The target is a PadR-family transcription regulator from Streptomyces, and the sequence here may be just one domain of it. The site of interest spans a helical surface, the loops beside it and a patch of aromatic side chains on neighbouring strands.

Target sequence: MRLTTPTRTVLLTLLEDPSRAHYGLEICEKTGLFSGTVYPVLARLEKYGWLESAWETTQEPDDGGAGLARPRRHYYRFTATGAAEARAELARRAQRGCGPWYVPEGGT

Starting design, a helical minibinder of 70 residues: MSKEEVYQILRPILGPHNAQMFVMDTSKYEPHMYDIFIDALEAGKSPEDVVEIFAETNNKEEIIRRIAAL

The two are predicted to dock like this:
């Protein structure tokens, strides 16, 4: 999977608190990315198997919270192996030192 | 183009939940970006290519430029 700049930004943000579920608008606010970028990025990470998502009400089948008529929240969290795989890929890229800033050193 | 039509286009690309969130949040909170997306689809651009551009950069001018080049 190629880590684009928005994808790296989302992953770094989620890895600051990898055990917590995050809502899409929260991710937008923390990253400074607009939702039209964030949701395609999250969808790609889900398809790749690093994230999973669910509606809030589907997570509490045993608690008896059914029947509450509040807006459903859709959240995202790392899968069992997703955080470790993301850290490994980010660590490989962190050794470049020329990420979003390149130095015009003359390419000869 | 209606929100339902956009959702049906995005559903196989993003999945039902992410397509719903894209349509709802982008149209409500970033209507200028939503309009850019809709205009691209109405101009006949591939939905998959437009979505990929949106995922690759957070720069509005870059998105517009890349869509025009499709």
């Amino acid at each position: 999977m190629r880590l684009t700049t928005p994808t790296r930004t989302v992953l770094l943000t989620l890895l600051e608190d990898p055990s917590r579920a995050h809502y899409g608008l929260e991710i937008c606010e923390k990253t400074g990315l607009f939702s039209g970028t964030v949701y395609p990025v999250l969808a790609r990470l889900e398809k790749y198997g690093w994230l999973e998502s669910a509606w809030e009400t589907t997570q509490e089948p045993d608690d008896g919270g059914a029947g509450l008529a509040r807006p459903r929240r859709h959240y995202y969290r790392f899968t069992a192996t997703g955080a470790a795989e993301a850290r490994a890929e980010l660590a490989r890229r962190a050794q470049r030192g020329c990420g979003p800033w390149y130095v015009p050193e003359g390419g000869t | 183009m209606s929100k339902e039509e956009v959702y049906q286009i995005l559903r196989p690309i993003l999945g039902p939940h992410n397509a719903q969130m894209f349509v709802m949040d982008t149209s409500k909170y970033e209507p200028h970006m939503y309009d850019i997306f809709i205009d691209a689809l109405e101009a006949g651009k591939s939905p998959e290519d437009v979505v990929e551009i949106f995922a690759e950069t957070n720069n509005k001018e870059e998105i517009i430029r890349r869509i025009a080049a499709l």

All the structures and binding outcomes that follow are computed, and none is measured.

## Positions 55 and 56

What happens if we change alanine 55 to threonine and glutamate 56 to glutamine, both in the binder's fourth helix? Predicted binding is essentially unchanged, so the starting design stays. Thr55 still rests on target Pro40 and adds contact with Val41 and a backbone hydrogen bond to Thr4. But Gln56 only grazes target Thr4, and binder Thr57 loses its backbone bond to target Thr37, so gains and losses may cancel.

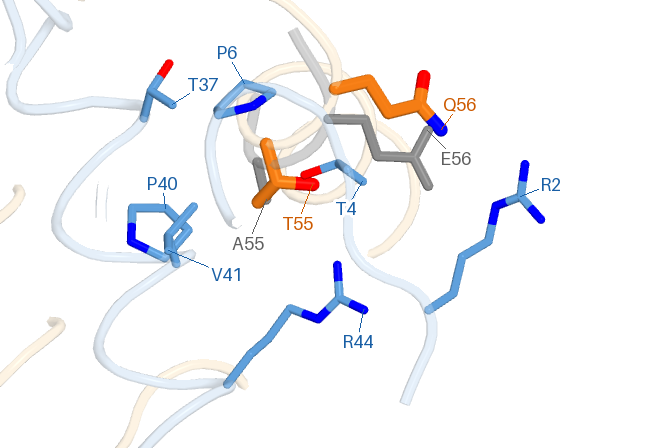
Alanine 55 to threonine and glutamate 56 to glutamine near target Thr4, Pro40 and Val41, with old side chains gray, new ones orange and target residues blue. Throughout, dashed lines are the polar contacts of just the one model drawn; the text counts only contacts that most of the models share.

## Positions 20 and 56

How about glutamine 20 to threonine, in the second helix, with glutamate 56 to lysine? The variant scores level with the start and is set aside. Position 20 largely lets go of target Trp55, as position 56 does of target Thr4, suggesting that neither contact contributes much here.

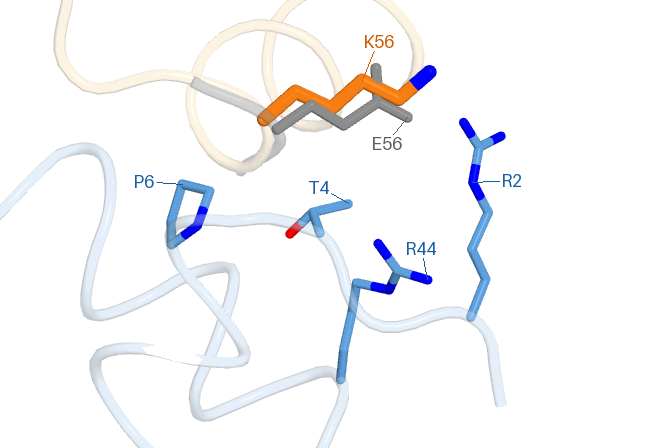
Glutamate 56 to lysine beside target Thr4 and Pro6.

## Position 55

Does a larger hydrophobic side chain, alanine 55 to leucine, make a difference? Predicted binding hardly moves, and alanine stays. Leucine reaches target Arg44 as well as Pro40, its backbone bonds to Thr4, and binder Glu52 gains a salt bridge to target Arg2. Once more binder Thr57 loses its bond to target Thr37, perhaps offsetting the additions.

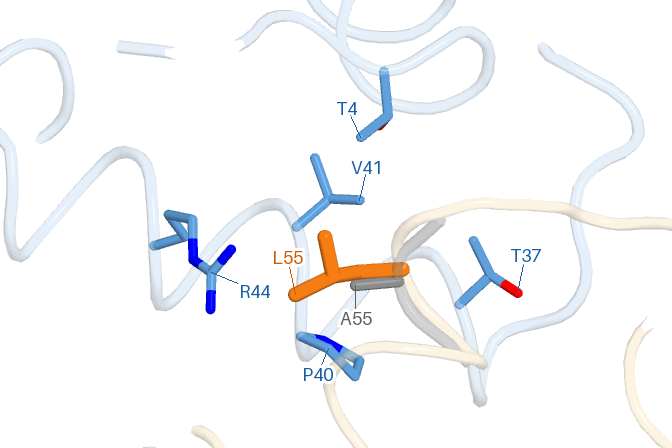
Alanine 55 to leucine near target Thr4, Pro40 and Arg44.

## Positions 21, 30 and 55

What would you expect from methionine 21 to alanine, glutamate 30 to lysine and alanine 55 to lysine? Predicted binding is greatly reduced, and the binder cannot be placed reliably. In the starting design, Met21 of the second helix lies against target Tyr39, Trp55 and His74, while Glu30, in the following loop, hydrogen bonds to target Ser35. Alanine would give up most of that packing, and lysine's side chain cannot accept hydrogen bonds. Either could matter, but the three changes cannot be separated.

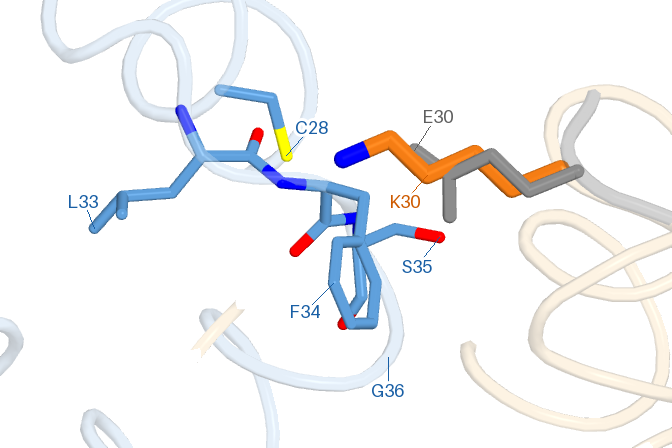
Glutamate 30 to lysine, overlaid on the earlier design's pose near target Phe34 and Ser35.

## Position 17

Suppose we remove a side chain from the second helix, changing histidine 17 to glycine: which way does it go? Predicted binding is improved, and this becomes the best design so far. His17 packs against target Trp55 and His74 and hydrogen bonds to Trp55, whereas glycine scarcely reaches either. However, the neighbouring binder Asn18 now packs against target Tyr76. Glycine usually costs helix stability, but the room it frees may let this helix settle better on the target.

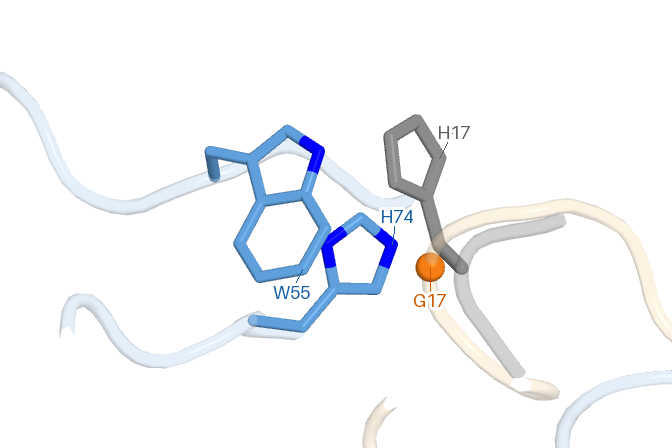
Histidine 17 to glycine opposite target Trp55 and His74.

## Positions 21 and 55

With Gly17 carried forward, what do methionine 21 to lysine and alanine 55 to asparagine do? The variant scores far below the best design so far and has no dependable bound structure. Met21 fills an aromatic patch, where burying lysine's charge would probably be costly. Asparagine may also contribute, since it replaces an alanine that now touches target Pro40 and Arg44.

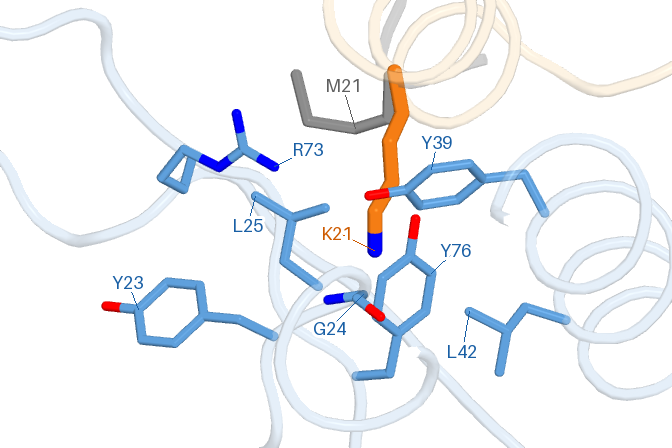
Methionine 21 to lysine, superimposed on the earlier design's pose near target Tyr39 and Tyr76.

## Position 16

Is anything gained or lost by changing proline 16 to alanine, early in the second helix? Predicted binding is about the same, so proline remains. It only brushes target Trp55, and alanine makes no lasting contact, which fits a position at the interface's margin.

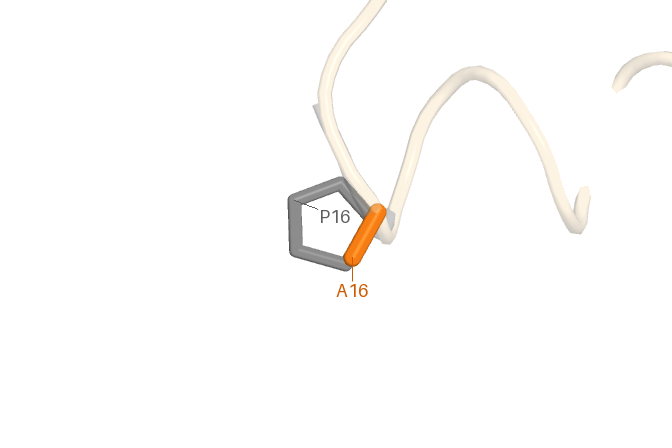
Proline 16 to alanine, with no target residue near enough to draw.

## Position 14

What if the first helix takes a charge, through leucine 14 to glutamate? This reduces predicted binding. Leu14 covers target Pro40 and Ala43, while glutamate retains only Ala43. A carboxylate seems a poor partner for that nonpolar surface, and renewed contact between binder Glu56 and target Thr4 apparently does not compensate.

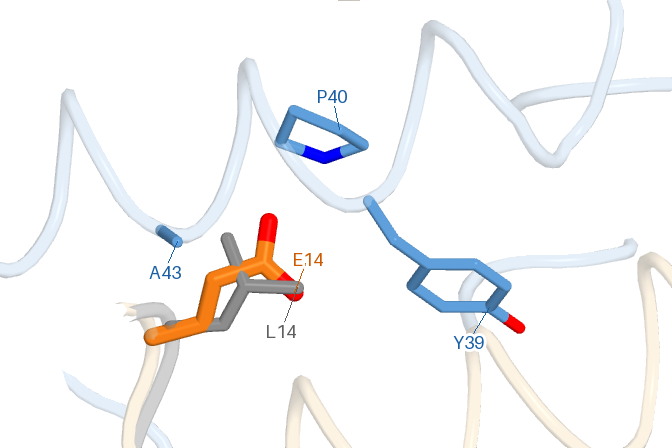
Leucine 14 to glutamate beside target Pro40 and Ala43.

## Positions 21, 25 and 29

How does the second helix respond to methionine 21 to arginine, aspartate 25 to isoleucine and tyrosine 29 to phenylalanine? Predicted binding is sharply reduced, and the binder shifts position. Arg21 trades the aromatic patch for target Trp101 and Val103. Ile25, unable to make aspartate's hydrogen bond to target Tyr39, lies against Pro100, and Phe29 lacks tyrosine's contact with target Leu25. The original trio probably helps hold this helix at the site.

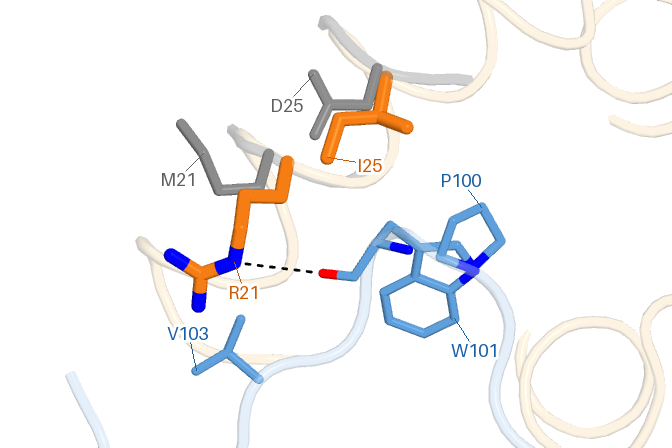
Methionine 21 to arginine and aspartate 25 to isoleucine near target Pro100, Trp101 and Val103, with the old binder overlaid on the new pose.

## Positions 30 and 55

And if we pair glutamate 30 to lysine with alanine 55 to glutamate? The pair scores far below the best design so far, without a trustworthy placement. Lys30 has now appeared in two large setbacks, this one with Met21 intact, which points toward the importance of Glu30's bonds to target Ser35. Still, a charge at binder position 55, beside target Pro40, could share the blame.

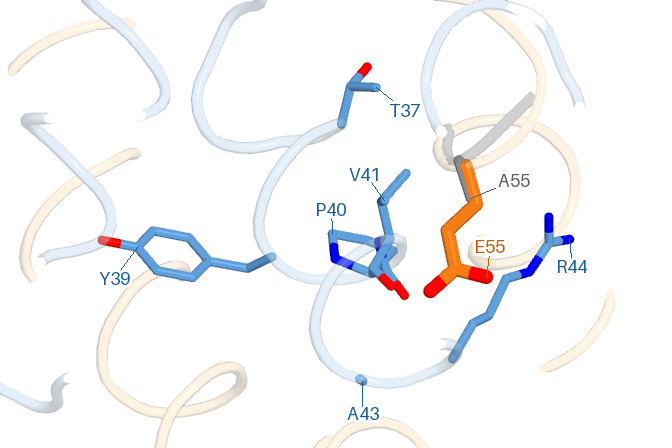
Alanine 55 to glutamate, set onto the earlier design's pose near target Pro40 and Arg44.

## Positions 14, 21 and 33

Where do leucine 14 to tyrosine, methionine 21 to glutamate and, in the third helix, methionine 33 to alanine take us? They bring a large reduction in predicted binding. Tyr14 keeps target Pro40 and Ala43, and Ala33 still meets target Phe34, but Glu21 loses target Trp55. Binder Asn18 also gives up its packing against target Ala43 and Tyr76 and its hydrogen bond to Glu46. Despite new contacts with target Tyr39, Leu68 and Arg72, disruption around the aromatic patch seems to dominate.

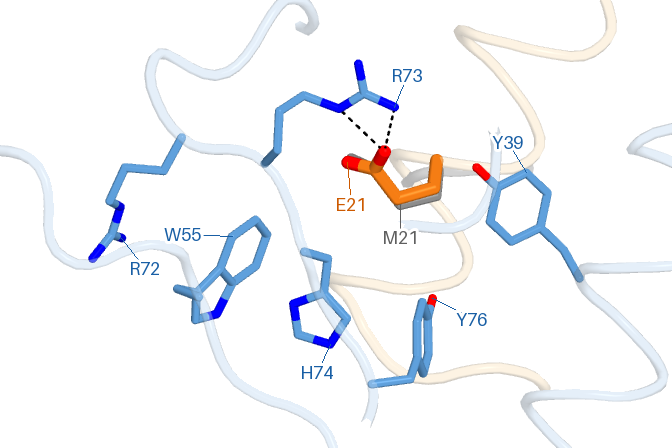
Methionine 21 to glutamate among target Tyr39, Trp55 and His74.

## Positions 55, 56 and 64

What of alanine 55 to glycine, glutamate 56 to aspartate and, in the fifth helix, isoleucine 64 to glutamate? The variant scores above the best design so far, and all three changes are kept. Gly55 exchanges packing against target Pro40 and Arg44 for a backbone hydrogen bond to Arg44, and binder Glu52 gains one too. Asp56 preserves Glu56's salt bridge to that arginine, while position 64 has no stable target contact before or after. Smaller side chains may let the arginine approach the backbone, though no single change can take the credit.

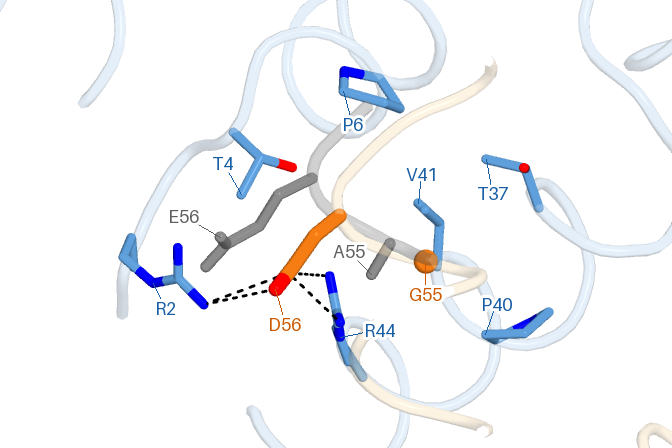
Alanine 55 to glycine and glutamate 56 to aspartate near target Pro40 and Arg44.

## Positions 20 and 63

From there, what follows from glutamine 20 to arginine and isoleucine 63 to lysine? Predicted binding is improved, and both changes join the best design so far. Arg20 lies against target Trp55 as glutamine does, and a positive charge can pair favorably with an aromatic ring. In the fifth helix, Lys63 hydrogen bonds to target Thr37, where isoleucine has no lasting contact. Binder Glu30 and Asn58 also gain contacts with target Gly36 and Thr37, respectively, although binder Met24 and Thr57 lose contacts. Either change, or both, could be responsible.

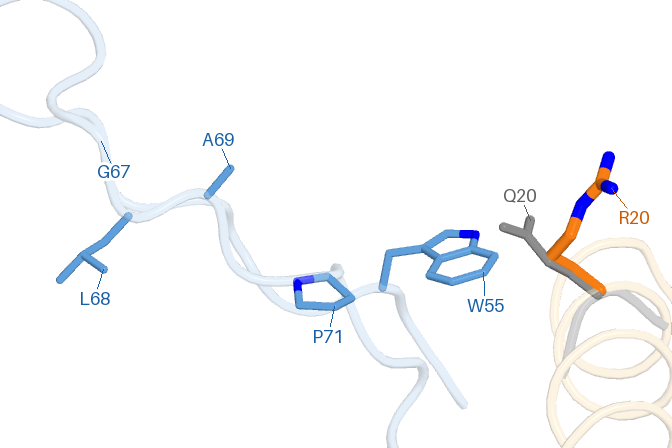
Glutamine 20 to arginine near target Trp55 and Pro71.

## Position 14 again

How would leucine 14 to tryptophan fare? It scores below the best design so far. Tryptophan touches target Pro40 and Ala43, whereas leucine now touches only Ala43. Some other contacts appear, but binder Val51 leaves target Pro40, and binder Thr26 and Phe54 lose their backbone bonds to target Ser35 and Thr37. The bulky ring may unsettle the wider fit.

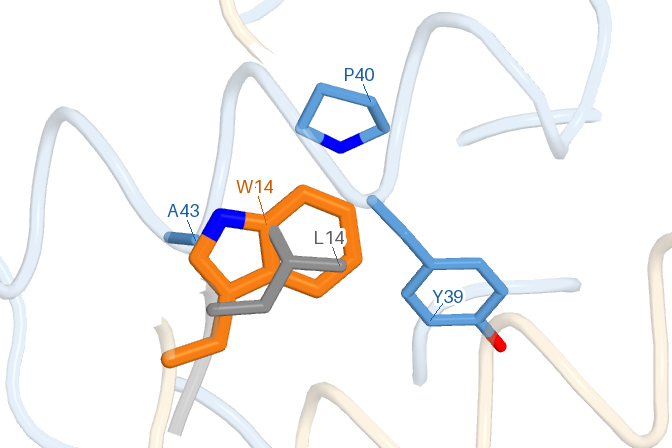
Leucine 14 to tryptophan beside target Tyr39, Pro40 and Ala43.

## Position 58

In the loop after the fourth helix, what does asparagine 58 to glutamate do? Predicted binding is reduced. Glutamate retains the hydrogen bonds to target Thr37 and the Phe34 backbone, and still packs against target Leu33 and Phe34. Only the packing against Thr37 disappears, so the contacts do not fully explain the result.

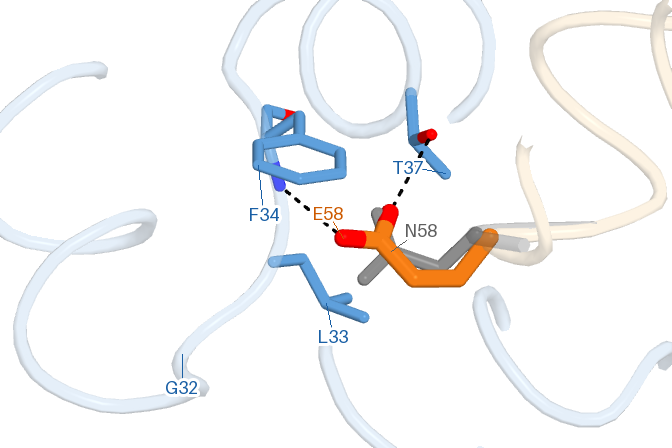
Asparagine 58 to glutamate near target Leu33, Phe34 and Thr37.

## Positions 17, 18 and 25

What is your guess for glycine 17 to serine, asparagine 18 to isoleucine and aspartate 25 to threonine? Together they score below the best design so far. Ser17 gains a hydrogen bond to target His74, and Thr25 bonds to target Ser35 in place of Tyr39. Ile18 packs more broadly but cannot make asparagine's bonds to target Glu46 and Tyr76. Binder Arg20 and Met21 both lose target Trp55, and Met21 also loses His74, so the new contacts may come at the expense of better ones.

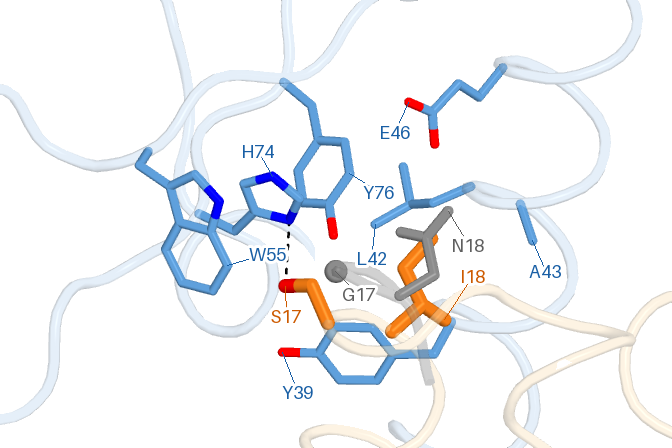
Asparagine 18 to isoleucine and glycine 17 to serine near target Glu46, His74 and Tyr76.

## Positions 17, 30 and 56

What comes of glycine 17 to glutamate, glutamate 30 to aspartate and aspartate 56 to glutamate? The combination reduces predicted binding. Glu17 presses against target Trp55 and His74, possibly crowding binder Met21, which loses Trp55. The shorter Asp30 still bonds to target Ser35 but no longer to Gly36. Glu56 switches its salt bridge from target Arg44 to Arg2, and binder Glu52 loses its backbone bond to Arg44. Side-chain length may matter even where charge is preserved.

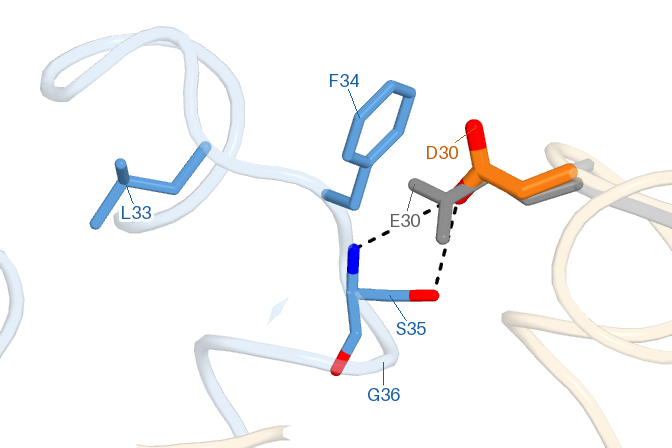
Glutamate 30 to aspartate beside target Phe34, Ser35 and Gly36.

## Positions 21, 29 and 52

How about methionine 21 to leucine, tyrosine 29 to threonine and glutamate 52 to proline? This variant scores far below the best design so far, and its placement is too uncertain to read contacts from. Branched leucine may fit the aromatic patch poorly, and threonine may fall short of target Leu25. Proline could distort the fourth helix where its backbone meets target Arg44. We cannot tell which matters most.

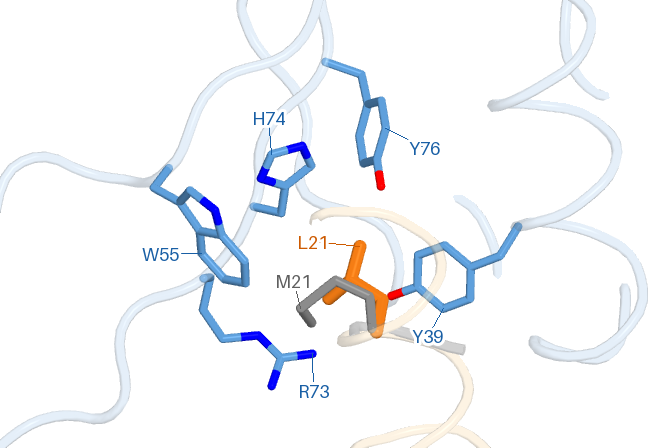
Methionine 21 to leucine, overlaid on the earlier design's pose near target Tyr39, Trp55 and His74.

## Positions 21 and 52

What happens with methionine 21 to tyrosine and glutamate 52 to aspartate? Predicted binding is effectively unchanged, and neither change is kept. Tyr21 preserves the packing against target Tyr39, Trp55 and His74 and adds a hydrogen bond to the Arg72 backbone. Asp52 keeps the backbone bond to target Arg44 and adds a salt bridge. An aromatic ring seems acceptable in this patch, though the extra bonds bring no evident gain.

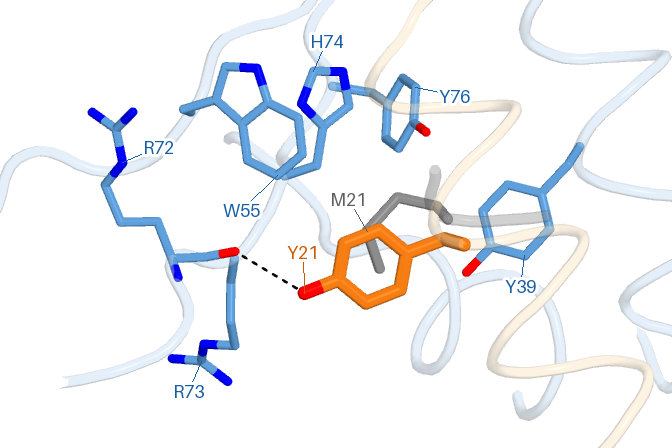
Methionine 21 to tyrosine among target Tyr39, Trp55, Arg72 and His74.

## What the target wants

The best design overall scores far above the start in predicted binding. It carries histidine 17 to glycine, glutamine 20 to arginine, alanine 55 to glycine, glutamate 56 to aspartate, isoleucine 63 to lysine and isoleucine 64 to glutamate.

Final sequence: MSKEEVYQILRPILGPGNARMFVMDTSKYEPHMYDIFIDALEAGKSPEDVVEIFGDTNNKEEKERRIAAL

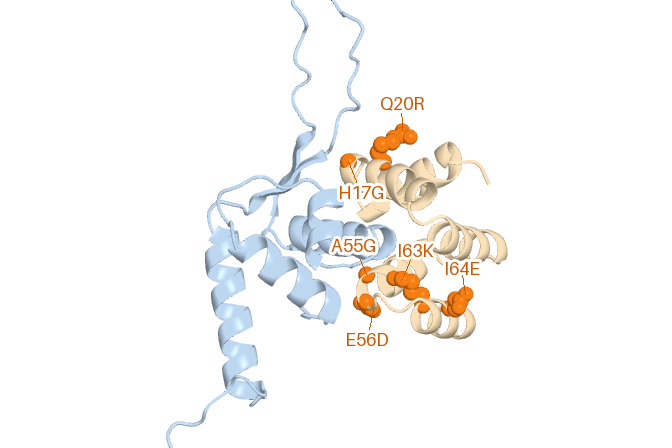
The whole final complex, with the target pale blue, the binder pale orange and side chains that differ from the start as orange spheres.

The predictions favor a second helix that fits closely against the target's aromatic patch. That means glycine at binder position 17, the only gain traced to a single change, a hydrogen-bonding asparagine at 18, and methionine or perhaps tyrosine at 21. Further along, binder Phe22 covers target Gly36, Tyr39 and Pro40, although no variant tests it, and binder Asp25 bonds to Tyr39.

Around target Phe34 through Thr37, they favor polar partners with suitable reach: binder Thr26, Glu30, Asn58 and Lys63. Near target Arg44, they favor accessible backbone and an acidic side chain, as binder Gly55 and Asp56 provide. Binder position 14 suits a medium-sized hydrophobic residue such as leucine.

The predictions disfavor glutamate or tryptophan at binder position 14 and glutamate at 58. With less certainty, because the changes come in combination, they also argue against alanine, leucine or a charge at 21, lysine at 30 and proline at 52. Extra contacts alone do not assure better predicted binding, especially when existing ones are lost to make room.